Researcher: The target is a helix-hairpin-helix DNA-binding motif class 1 domain-containing protein from Rubritalea.

Target sequence: MALDSNKVITESISINTSSRDELMQLPGIGETTANAIIEGRPFKLVTDITKVRGIGPKTLEKLKPYITL

Starting antibody Fv, numbered sequentially along each chain: VH: EVQLVQSGAEVKKPGASVKVSCKASGYTDTDYAISWVRQAPGQRLEWMGYIVLGSPDTKYNEKFTGRVTITRDTSASTAYMELSSLRSEDTAVYYCARGYYNDGDDLPGPFDYWGQGTLVTVSS VL: DIQMTQSPSSLSASVGDRVTITCRASQDIIPFLNWYQQKPGKAPKLLLYYADSLESGVPSRFSGSGSGTDYTLTISSLQPEDFATYFCQQAYDLPLTFGGGTKVEIK

The predicted pose of the binder on its target:
């Protein structure tokens, strides 16, 4: 499930382990938000990403299909 | 450190306009929006609108539609709020406030820094 | 527009007391609720964001909880510097809206 359509990747992007550059490939995730995700690690539930300052309601809905722990 | 400095107090007559400035210093990140929030004496805070620092995108509270214009001058690191057709009920302290902006949400994040406030008094 | 109802509108408490302030939204906003402190003549100050995340530099005696429509701010041991008005603010949808405030007076 990578955002790169030229690769057959079935795995989601991990909010606990993926790099800042990988996080920034997610819709609505820029550098400041990606850094905040890393600072908030570890997350116990995927929905705990809502505690990150930069992830509002619309961004959360866009992220859900692409993220995992 | 981040600092928002607003222009000084204004006294206006009904029907006039006022333009309040908000100069930002201590940050270089354009991923923020500047919101304008007012507080009439003894009343709750009222969000008026925002402008995104990294683009000219604006959103307004429909309560003020037709009367409020929010602009920016990026070379001066300054946002402006202009309120026209002033009425006595527009007497308030006007604040600018910064929130992280994600274009996917059309919403600023929590207001982590605020200007000192600008008192605008509308009286005849 | 999302209406925010705070209670109580005011309260008096002694230094050391546990203080709880509530905020109700007219619809589900989970977890997009912020809390601010405002002292007389000063701009608001962010205390908590997104229900329960403590802003940097804010004392740990401040905590938040809630979900759906009902949210609380708790001050575990009230200090003299906590004399202020507290506002909730929903960050779920435009226009952004604030509660009416809770004035905390120290006896």

Modeller: Nothing here has been assayed; every structure and every effect on binding is a model's prediction.

Researcher: Does binding survive heavy Asn102 to His with light Pro31 to Arg?

Modeller: Yes, it is predicted to stay intact. In CDR-H3, Asn102 hydrogen-bonds to the backbone of target Gly28 and Gly54. His keeps the first bond, rests against Gly54 and adds a bond to target Thr59. In CDR-L1, Arg31 gives up proline's contact with target Thr50. Gains and losses may cancel, and the starting design remains the template.

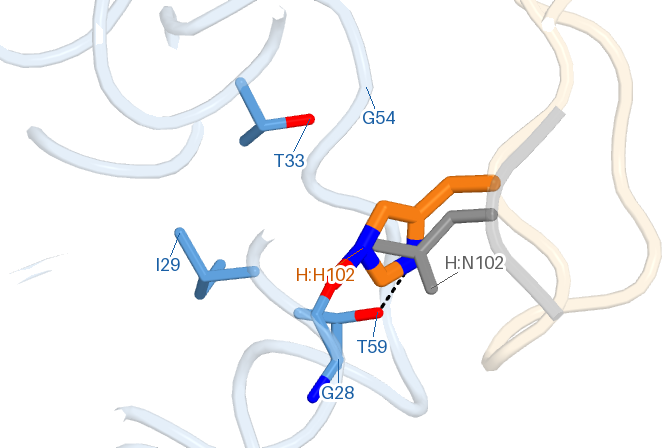
Heavy Asn102 to His near target Gly28, Gly54 and Thr59, with the old side chain gray, the new one orange and target residues blue. These views use one predicted model apiece and draw its polar contacts as dashes; some don't hold up in repeat predictions, and the text doesn't count them.

Researcher: How does heavy Asn102 to Met with light Pro31 to Ile look for binding?

Modeller: Promising: predicted binding improves, and this becomes the template. Met102 trades hydrogen bonds for packing on target Gly54 and Gly56, whose exposed backbone may suit a flexible nonpolar chain. Ile31 only grazes target Thr47, Thr50 and Lys51. Target Arg53 loses its salt bridge to heavy Asp112 but gains a hydrogen bond from heavy Tyr32. Neither change can take the credit alone.

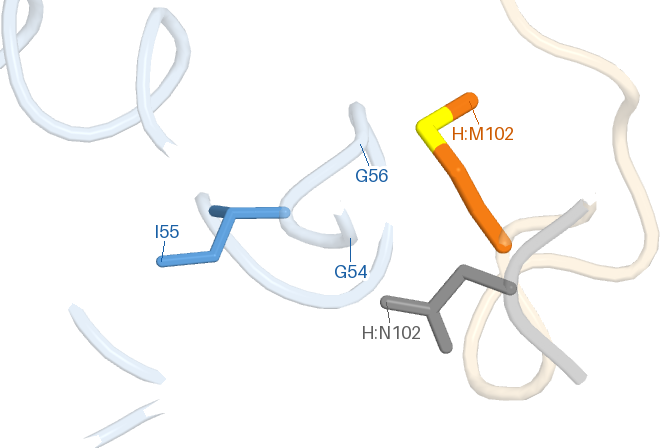
Heavy Asn102 to Met by target Gly54 and Gly56, with the old binder laid onto the new pose.

Researcher: Does the heavy Asp106 to Glu variant outperform the template?

Modeller: No, they are predicted to perform alike, so the template stays. Both acids only brush target Lys58, and the extra length brings no firmer contact.

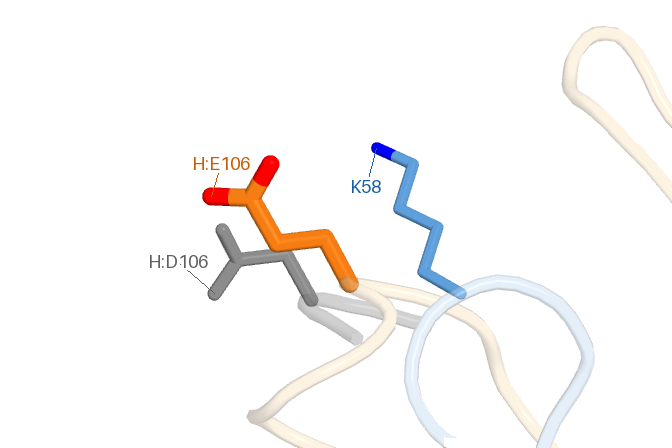
Heavy Asp106 to Glu beside target Lys58.

Researcher: With heavy Asp105 to His and light Tyr92 to Ile, does the antibody hold on as well as before?

Modeller: No, it is expected to hold on less well. In the template, Asp105 hydrogen-bonds to the backbone of target Gly56, Lys58 and Thr59, and to the Thr59 side chain, while Tyr92 in CDR-L3 lies against target Pro57. The variant has no reliable pose, so its contacts are unknown. Losing the aspartate's network is a plausible cause.

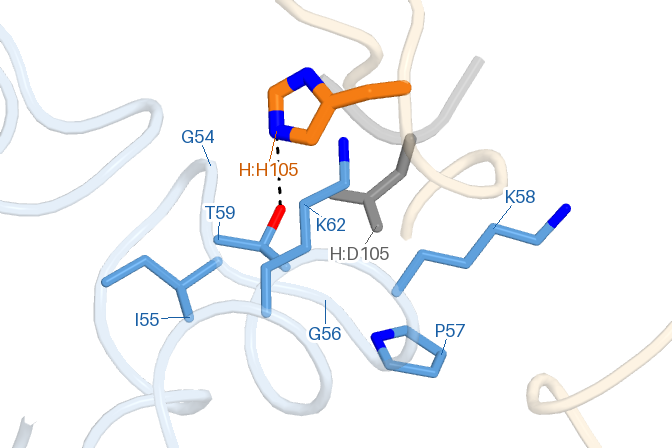
Heavy Asp105 to His near target Gly56, Lys58 and Thr59.

Researcher: Does binding come through heavy Asp105 to Tyr and light Ile31 to Leu intact?

Modeller: No, predicted binding weakens sharply, again without a trustworthy pose. Ile31 has little contact to lose, so suspicion falls on Asp105. It sits where a target helix begins and backbone NH groups are exposed, a natural site for a small carboxylate but probably not a bulky ring.

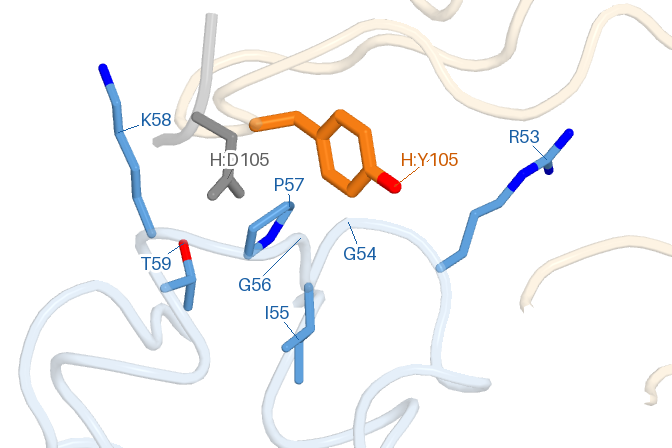
Heavy Asp105 to Tyr near target Gly56 to Thr59, with the variant laid onto the earlier design's pose.

Researcher: What is the outlook for light Tyr50 to Ser?

Modeller: Promising: computed binding improves, making this the template. In CDR-L2, Tyr50 lies against target Thr50 and Lys51, while Ser keeps only Lys51. Light Ser53 loses its hydrogen bond to that lysine, but light Ile30 and Ile31 now settle against target Thr47 and Lys51, respectively. Removing the ring may let CDR-L1 sit closer.

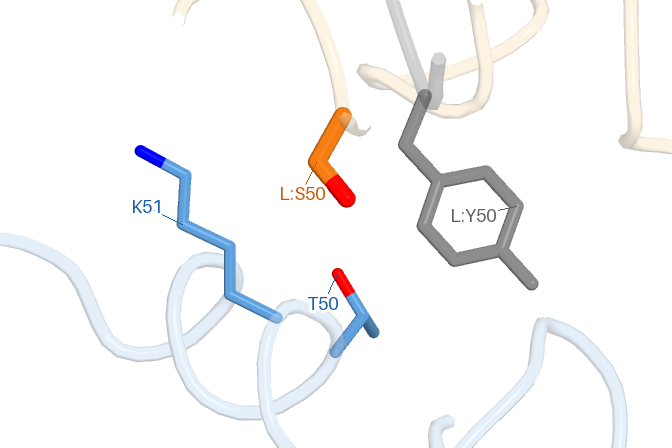
Light Tyr50 to Ser beside target Thr50 and Lys51.

Researcher: Does light Ser53 to Asn with light Tyr92 to His outperform the template?

Modeller: No, it is predicted to underperform. Asn53 touches target Lys51 more than Ser does, and His92 still meets target Pro57. However, heavy Tyr32 loses its bond to target Arg53, and light Ile30 leaves target Thr47. Those losses may matter, though I cannot assign them to either change.

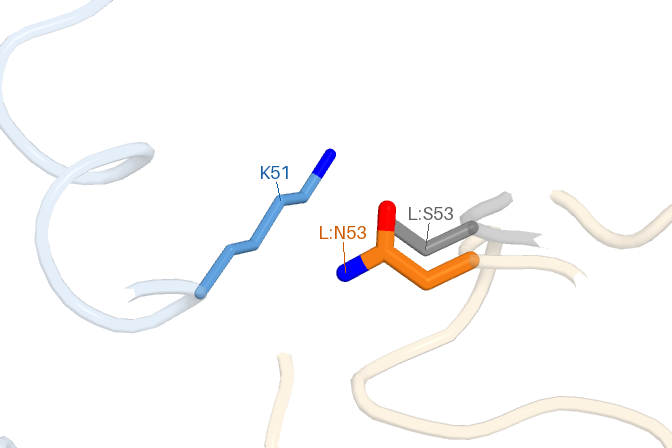
Light Ser53 to Asn next to target Lys51.

Researcher: Is the target held as well after heavy Asp105 to Glu and light Tyr92 to Glu?

Modeller: No, the modelled hold is far weaker. Glu105 keeps the charge but makes no lasting contact, and Glu92 only skims target Pro57. Heavy Asp106 takes over the backbone bonds to target Gly56 and Lys58, while heavy Met102 leaves Gly56. Glutamate may be too long for the aspartate's site and too polar for a proline ring.

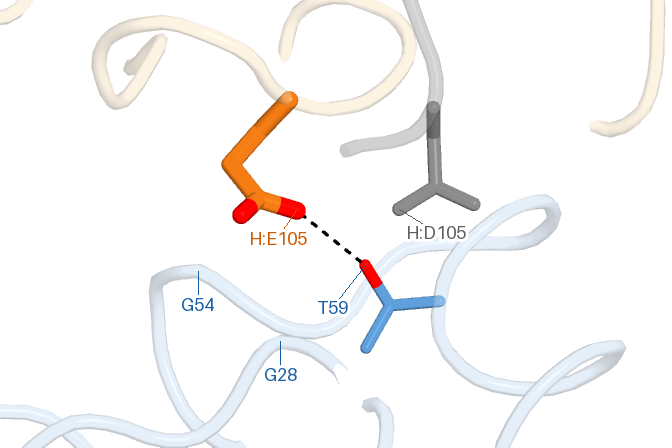
Heavy Asp105 to Glu with target Gly28, Gly54 and Thr59, the old binder laid onto the new pose.

Researcher: Does binding survive heavy Asp103 to Glu?

Modeller: Yes, it is predicted to be intact, and the template stays. Neither residue at this CDR-H3 position touches the target consistently, which probably explains the tolerance.

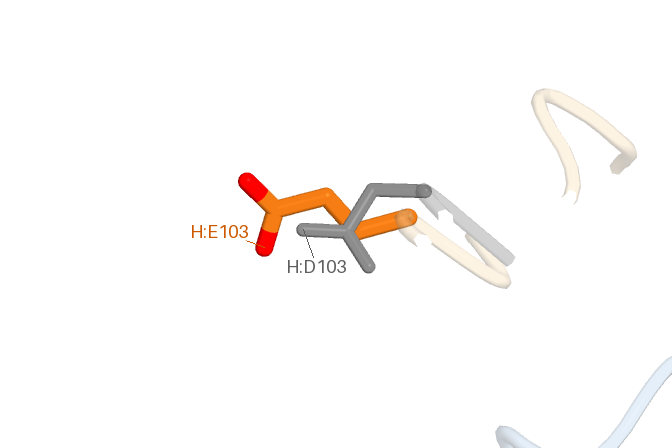
Heavy Asp103 to Glu, with no target residue close enough to be drawn.

Researcher: How does heavy Asp105 to Gln look?

Modeller: Poor; predicted binding deteriorates. Gln bonds to target Lys62 instead of the Gly56 to Thr59 stretch. Heavy Asp106 steps in again, but heavy Tyr100, Met102 and Leu107 lose their packing on target Gly54, Gly56 and Pro57, respectively. This lone change shows that Asp105 matters in itself, perhaps by positioning the whole loop.

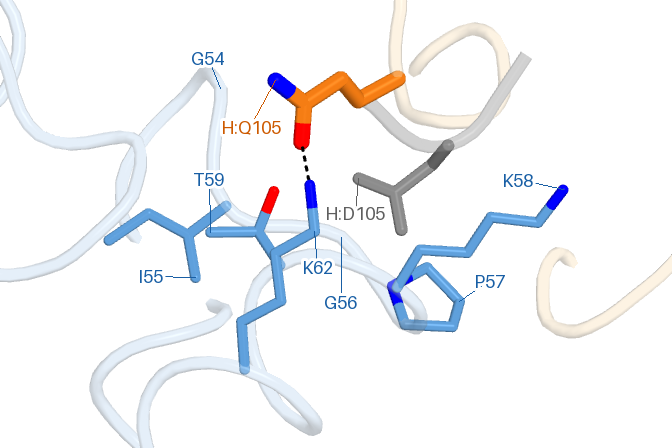
Heavy Asp105 to Gln near target Gly56, Lys58, Thr59 and Lys62.

Researcher: Does light Ile31 to Glu with light Phe32 to Ile beat the template?

Modeller: No, their predicted binding is alike, so neither change is kept. Glu31 gives up target Lys51 and sits near the like charge of target Asp48. Ile32 keeps phenylalanine's contacts with target Thr50 and Pro57 but misses Gly56. The contacts don't explain why this costs so little.

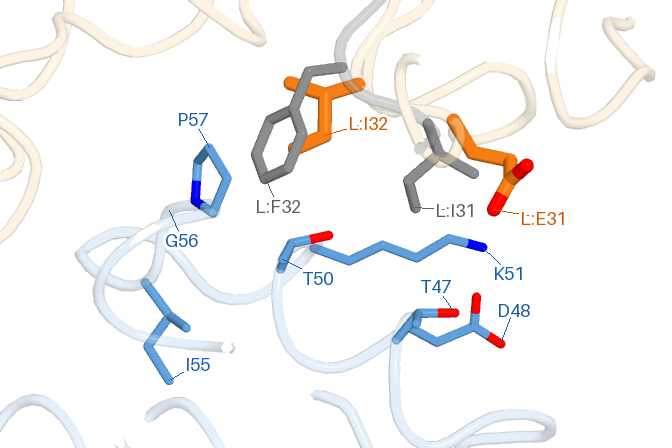
Light Ile31 to Glu and Phe32 to Ile near target Asp48, Thr50, Lys51 and Pro57.

Researcher: Does the heavy Gly104 to Asn variant still hold onto the target as well?

Modeller: Yes, just as well in the prediction, and the template stands. Gly104 brushes target Lys58 and Thr59, and Asn adds only a faint touch on target Gly28. There seems to be room here, but little to grip.

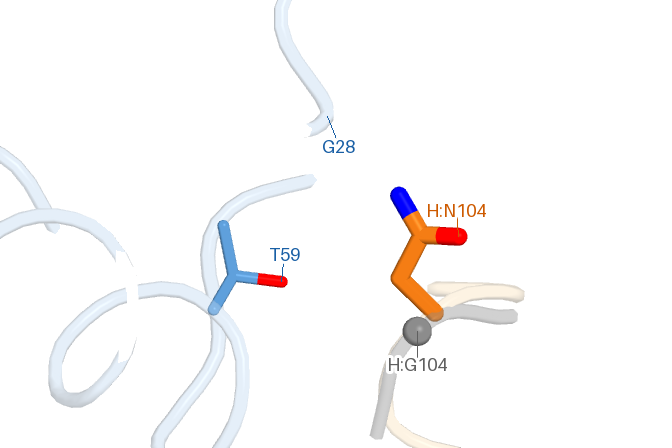
Heavy Gly104 to Asn near target Gly28 and Thr59.

Researcher: Does binding withstand light Ser50 to Tyr together with light Ser53 to Pro?

Modeller: No, it is predicted to weaken greatly. The restored tyrosine only grazes target Thr50 and Lys51, where Ser rests on the lysine, and Pro53 stays as marginal as its predecessor. Light Ile30 again lacks its contact with target Thr47. Tyr50 has already fared worse than Ser, and proline may add strain in CDR-L2.

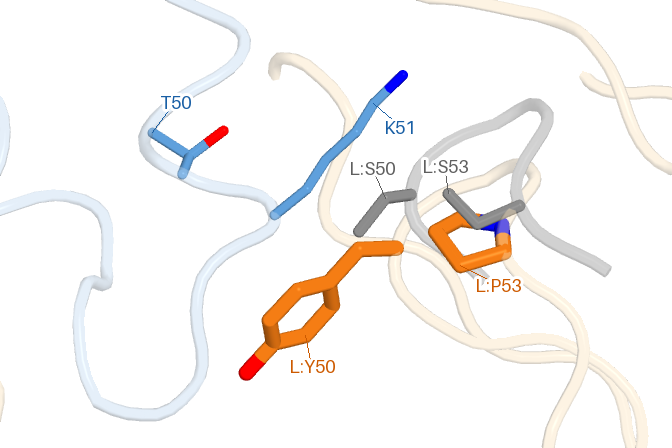
Light Ser50 to Tyr and Ser53 to Pro beside target Thr50 and Lys51.

Researcher: How do light Ala91 to Gly and light Tyr92 to Ile look together?

Modeller: Promising: expected binding improves, and both enter the template. Position 91 has no stable target contact either way, and Ile92 lies against target Pro57 as Tyr does. The contacts don't explain the gain, though glycine might help a compact hydrophobe fit the proline. It also suggests that heavy His105 was the liability in the earlier variant carrying Ile92.

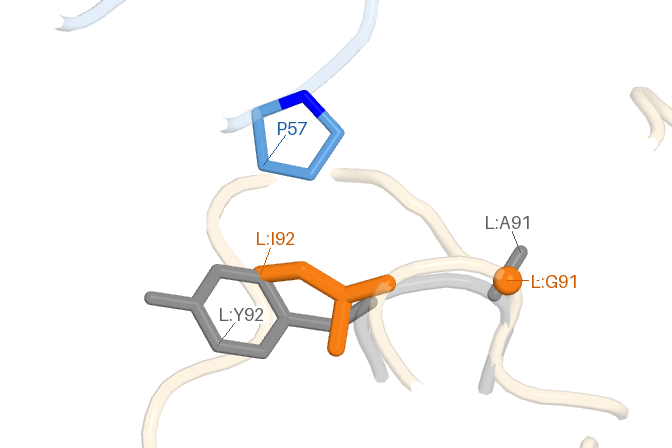
Light Ala91 to Gly and Tyr92 to Ile by target Pro57.

Researcher: Does heavy Asp105 to Arg with light Ile31 to Leu outperform this template?

Modeller: No, it is predicted to underperform badly. Arg105 loses the hydrogen-bond network and merely brushes target Lys58, and heavy Asp106 again moves in. Leu31 shifts from target Lys51 to Thr47. A positive side chain probably suits neither the backbone NH groups nor the lysine beside them, though Leu31 may contribute.

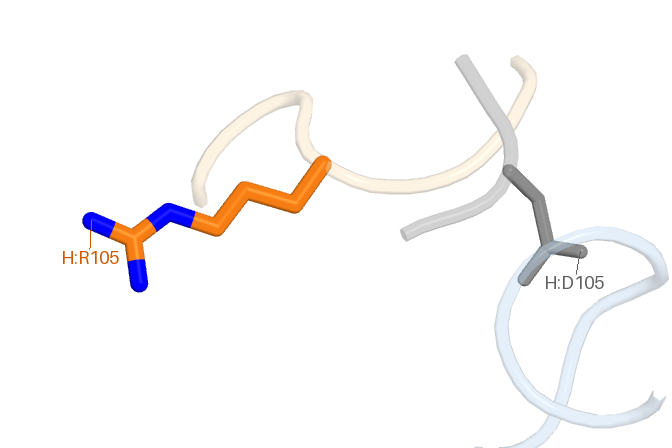
Heavy Asp105 to Arg, the old binder laid onto the new pose, with no target residue close enough to be drawn.

Researcher: With heavy Asp105 to Trp and heavy Leu107 to Trp, is the hold as good as before?

Modeller: No, the computed hold is much poorer. Trp105 abandons the aspartate's bonds and leans on target Lys62, while position 107 moves from target Pro57 to Lys58. Heavy Met102 also leaves target Gly56. The large rings probably cannot follow this tight turn.

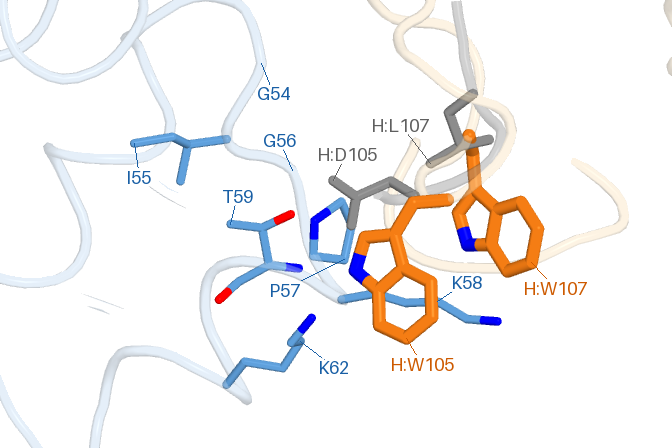
Heavy Asp105 to Trp and Leu107 to Trp around target Pro57, Lys58 and Lys62.

Researcher: Does binding survive light Ser50 to Arg with light Ile92 to Ser?

Modeller: No, predicted binding drops steeply. Arg50 adds hydrogen bonds to the backbone of target Thr50, Val52, Arg53 and Ile55, but Ser92 scarcely reaches target Pro57. Light Ile31 and Phe32 also lose their packing on target Lys51 and Thr50, respectively. The new bonds apparently cannot repay that, and arginine may be unwelcome beside target Lys51 and Arg53.

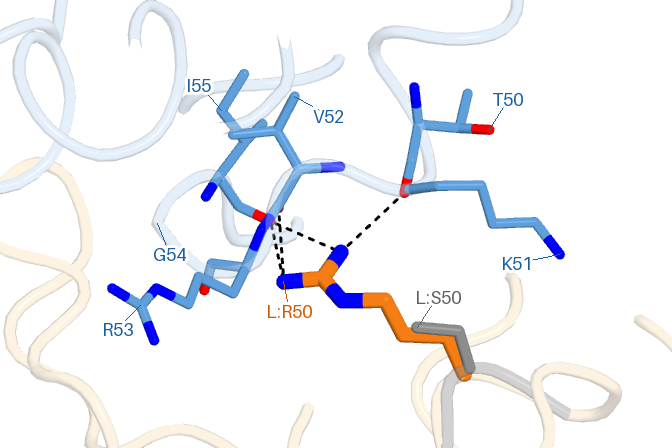
Light Ser50 to Arg along target Thr50 to Ile55, with the old binder laid onto the new pose.

Researcher: How does heavy Leu107 to Val with light Phe32 to Tyr look?

Modeller: Poor; modelled binding deteriorates severely. Val107 still meets target Pro57, and Tyr32 keeps phenylalanine's packing while adding bonds to the backbone of target Ile55 and Gly56. Yet heavy Met102 leaves target Gly56, and heavy Asp105 stops packing on Pro57. The hydroxyl or the shorter valine may unsettle CDR-H3, but the contacts hardly explain so large a drop.

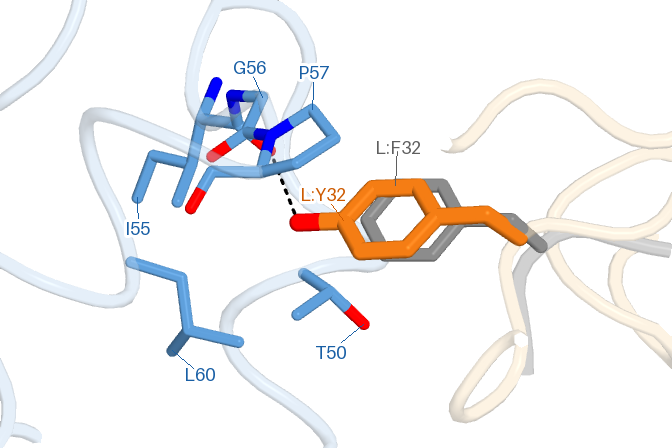
Light Phe32 to Tyr by target Thr50, Ile55, Gly56 and Pro57.

Researcher: Which design is best overall?

Modeller: The template carrying heavy Asn102 to Met with light Pro31 to Ile, Tyr50 to Ser, Ala91 to Gly and Tyr92 to Ile. It is predicted to bind far better than the start, with moderate confidence in the interface.

Its sequence: VH: EVQLVQSGAEVKKPGASVKVSCKASGYTDTDYAISWVRQAPGQRLEWMGYIVLGSPDTKYNEKFTGRVTITRDTSASTAYMELSSLRSEDTAVYYCARGYYMDGDDLPGPFDYWGQGTLVTVSS VL: DIQMTQSPSSLSASVGDRVTITCRASQDIIIFLNWYQQKPGKAPKLLLYSADSLESGVPSRFSGSGSGTDYTLTISSLQPEDFATYFCQQGIDLPLTFGGGTKVEIK

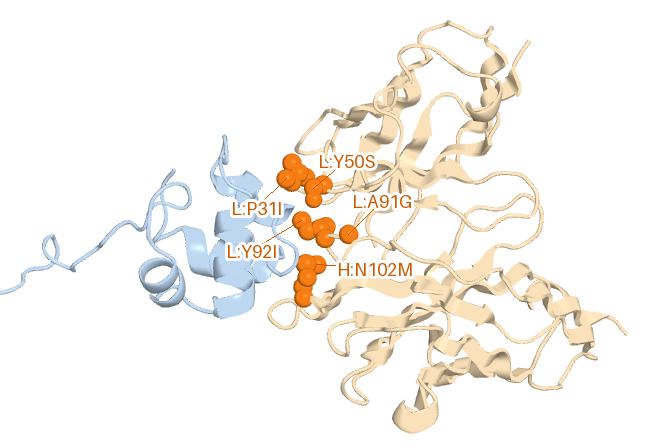
The whole final complex, target pale blue and binder pale orange, with side chains that differ from the start as orange spheres.

Researcher: What does this target want from a binder?

Modeller: Above all, the predictions favor aspartate at heavy 105, bonding to the backbone where the target's Gly54 to Gly56 loop enters a helix. Every variant replacing it fares worse, even the one with glutamate.

Around it they favor nonpolar packing: heavy Met102 over target Gly54 and Gly56, and heavy Leu107, light Phe32 and light Ile92 around target Pro57. At light 50 they favor a small serine, with light Ile30 and Ile31 against target Thr47 and Lys51. Light Asp52 pairs with that lysine, and heavy Tyr32 and Tyr100 meet target Arg53, though none of these three is varied. Heavy 103, 104 and 106 tolerate the modest changes tried.

The predictions argue against bulk at light 50 and, less surely because the changes come in pairs, against polar replacements at light 92 or hydrogen bonds gained at the expense of packing.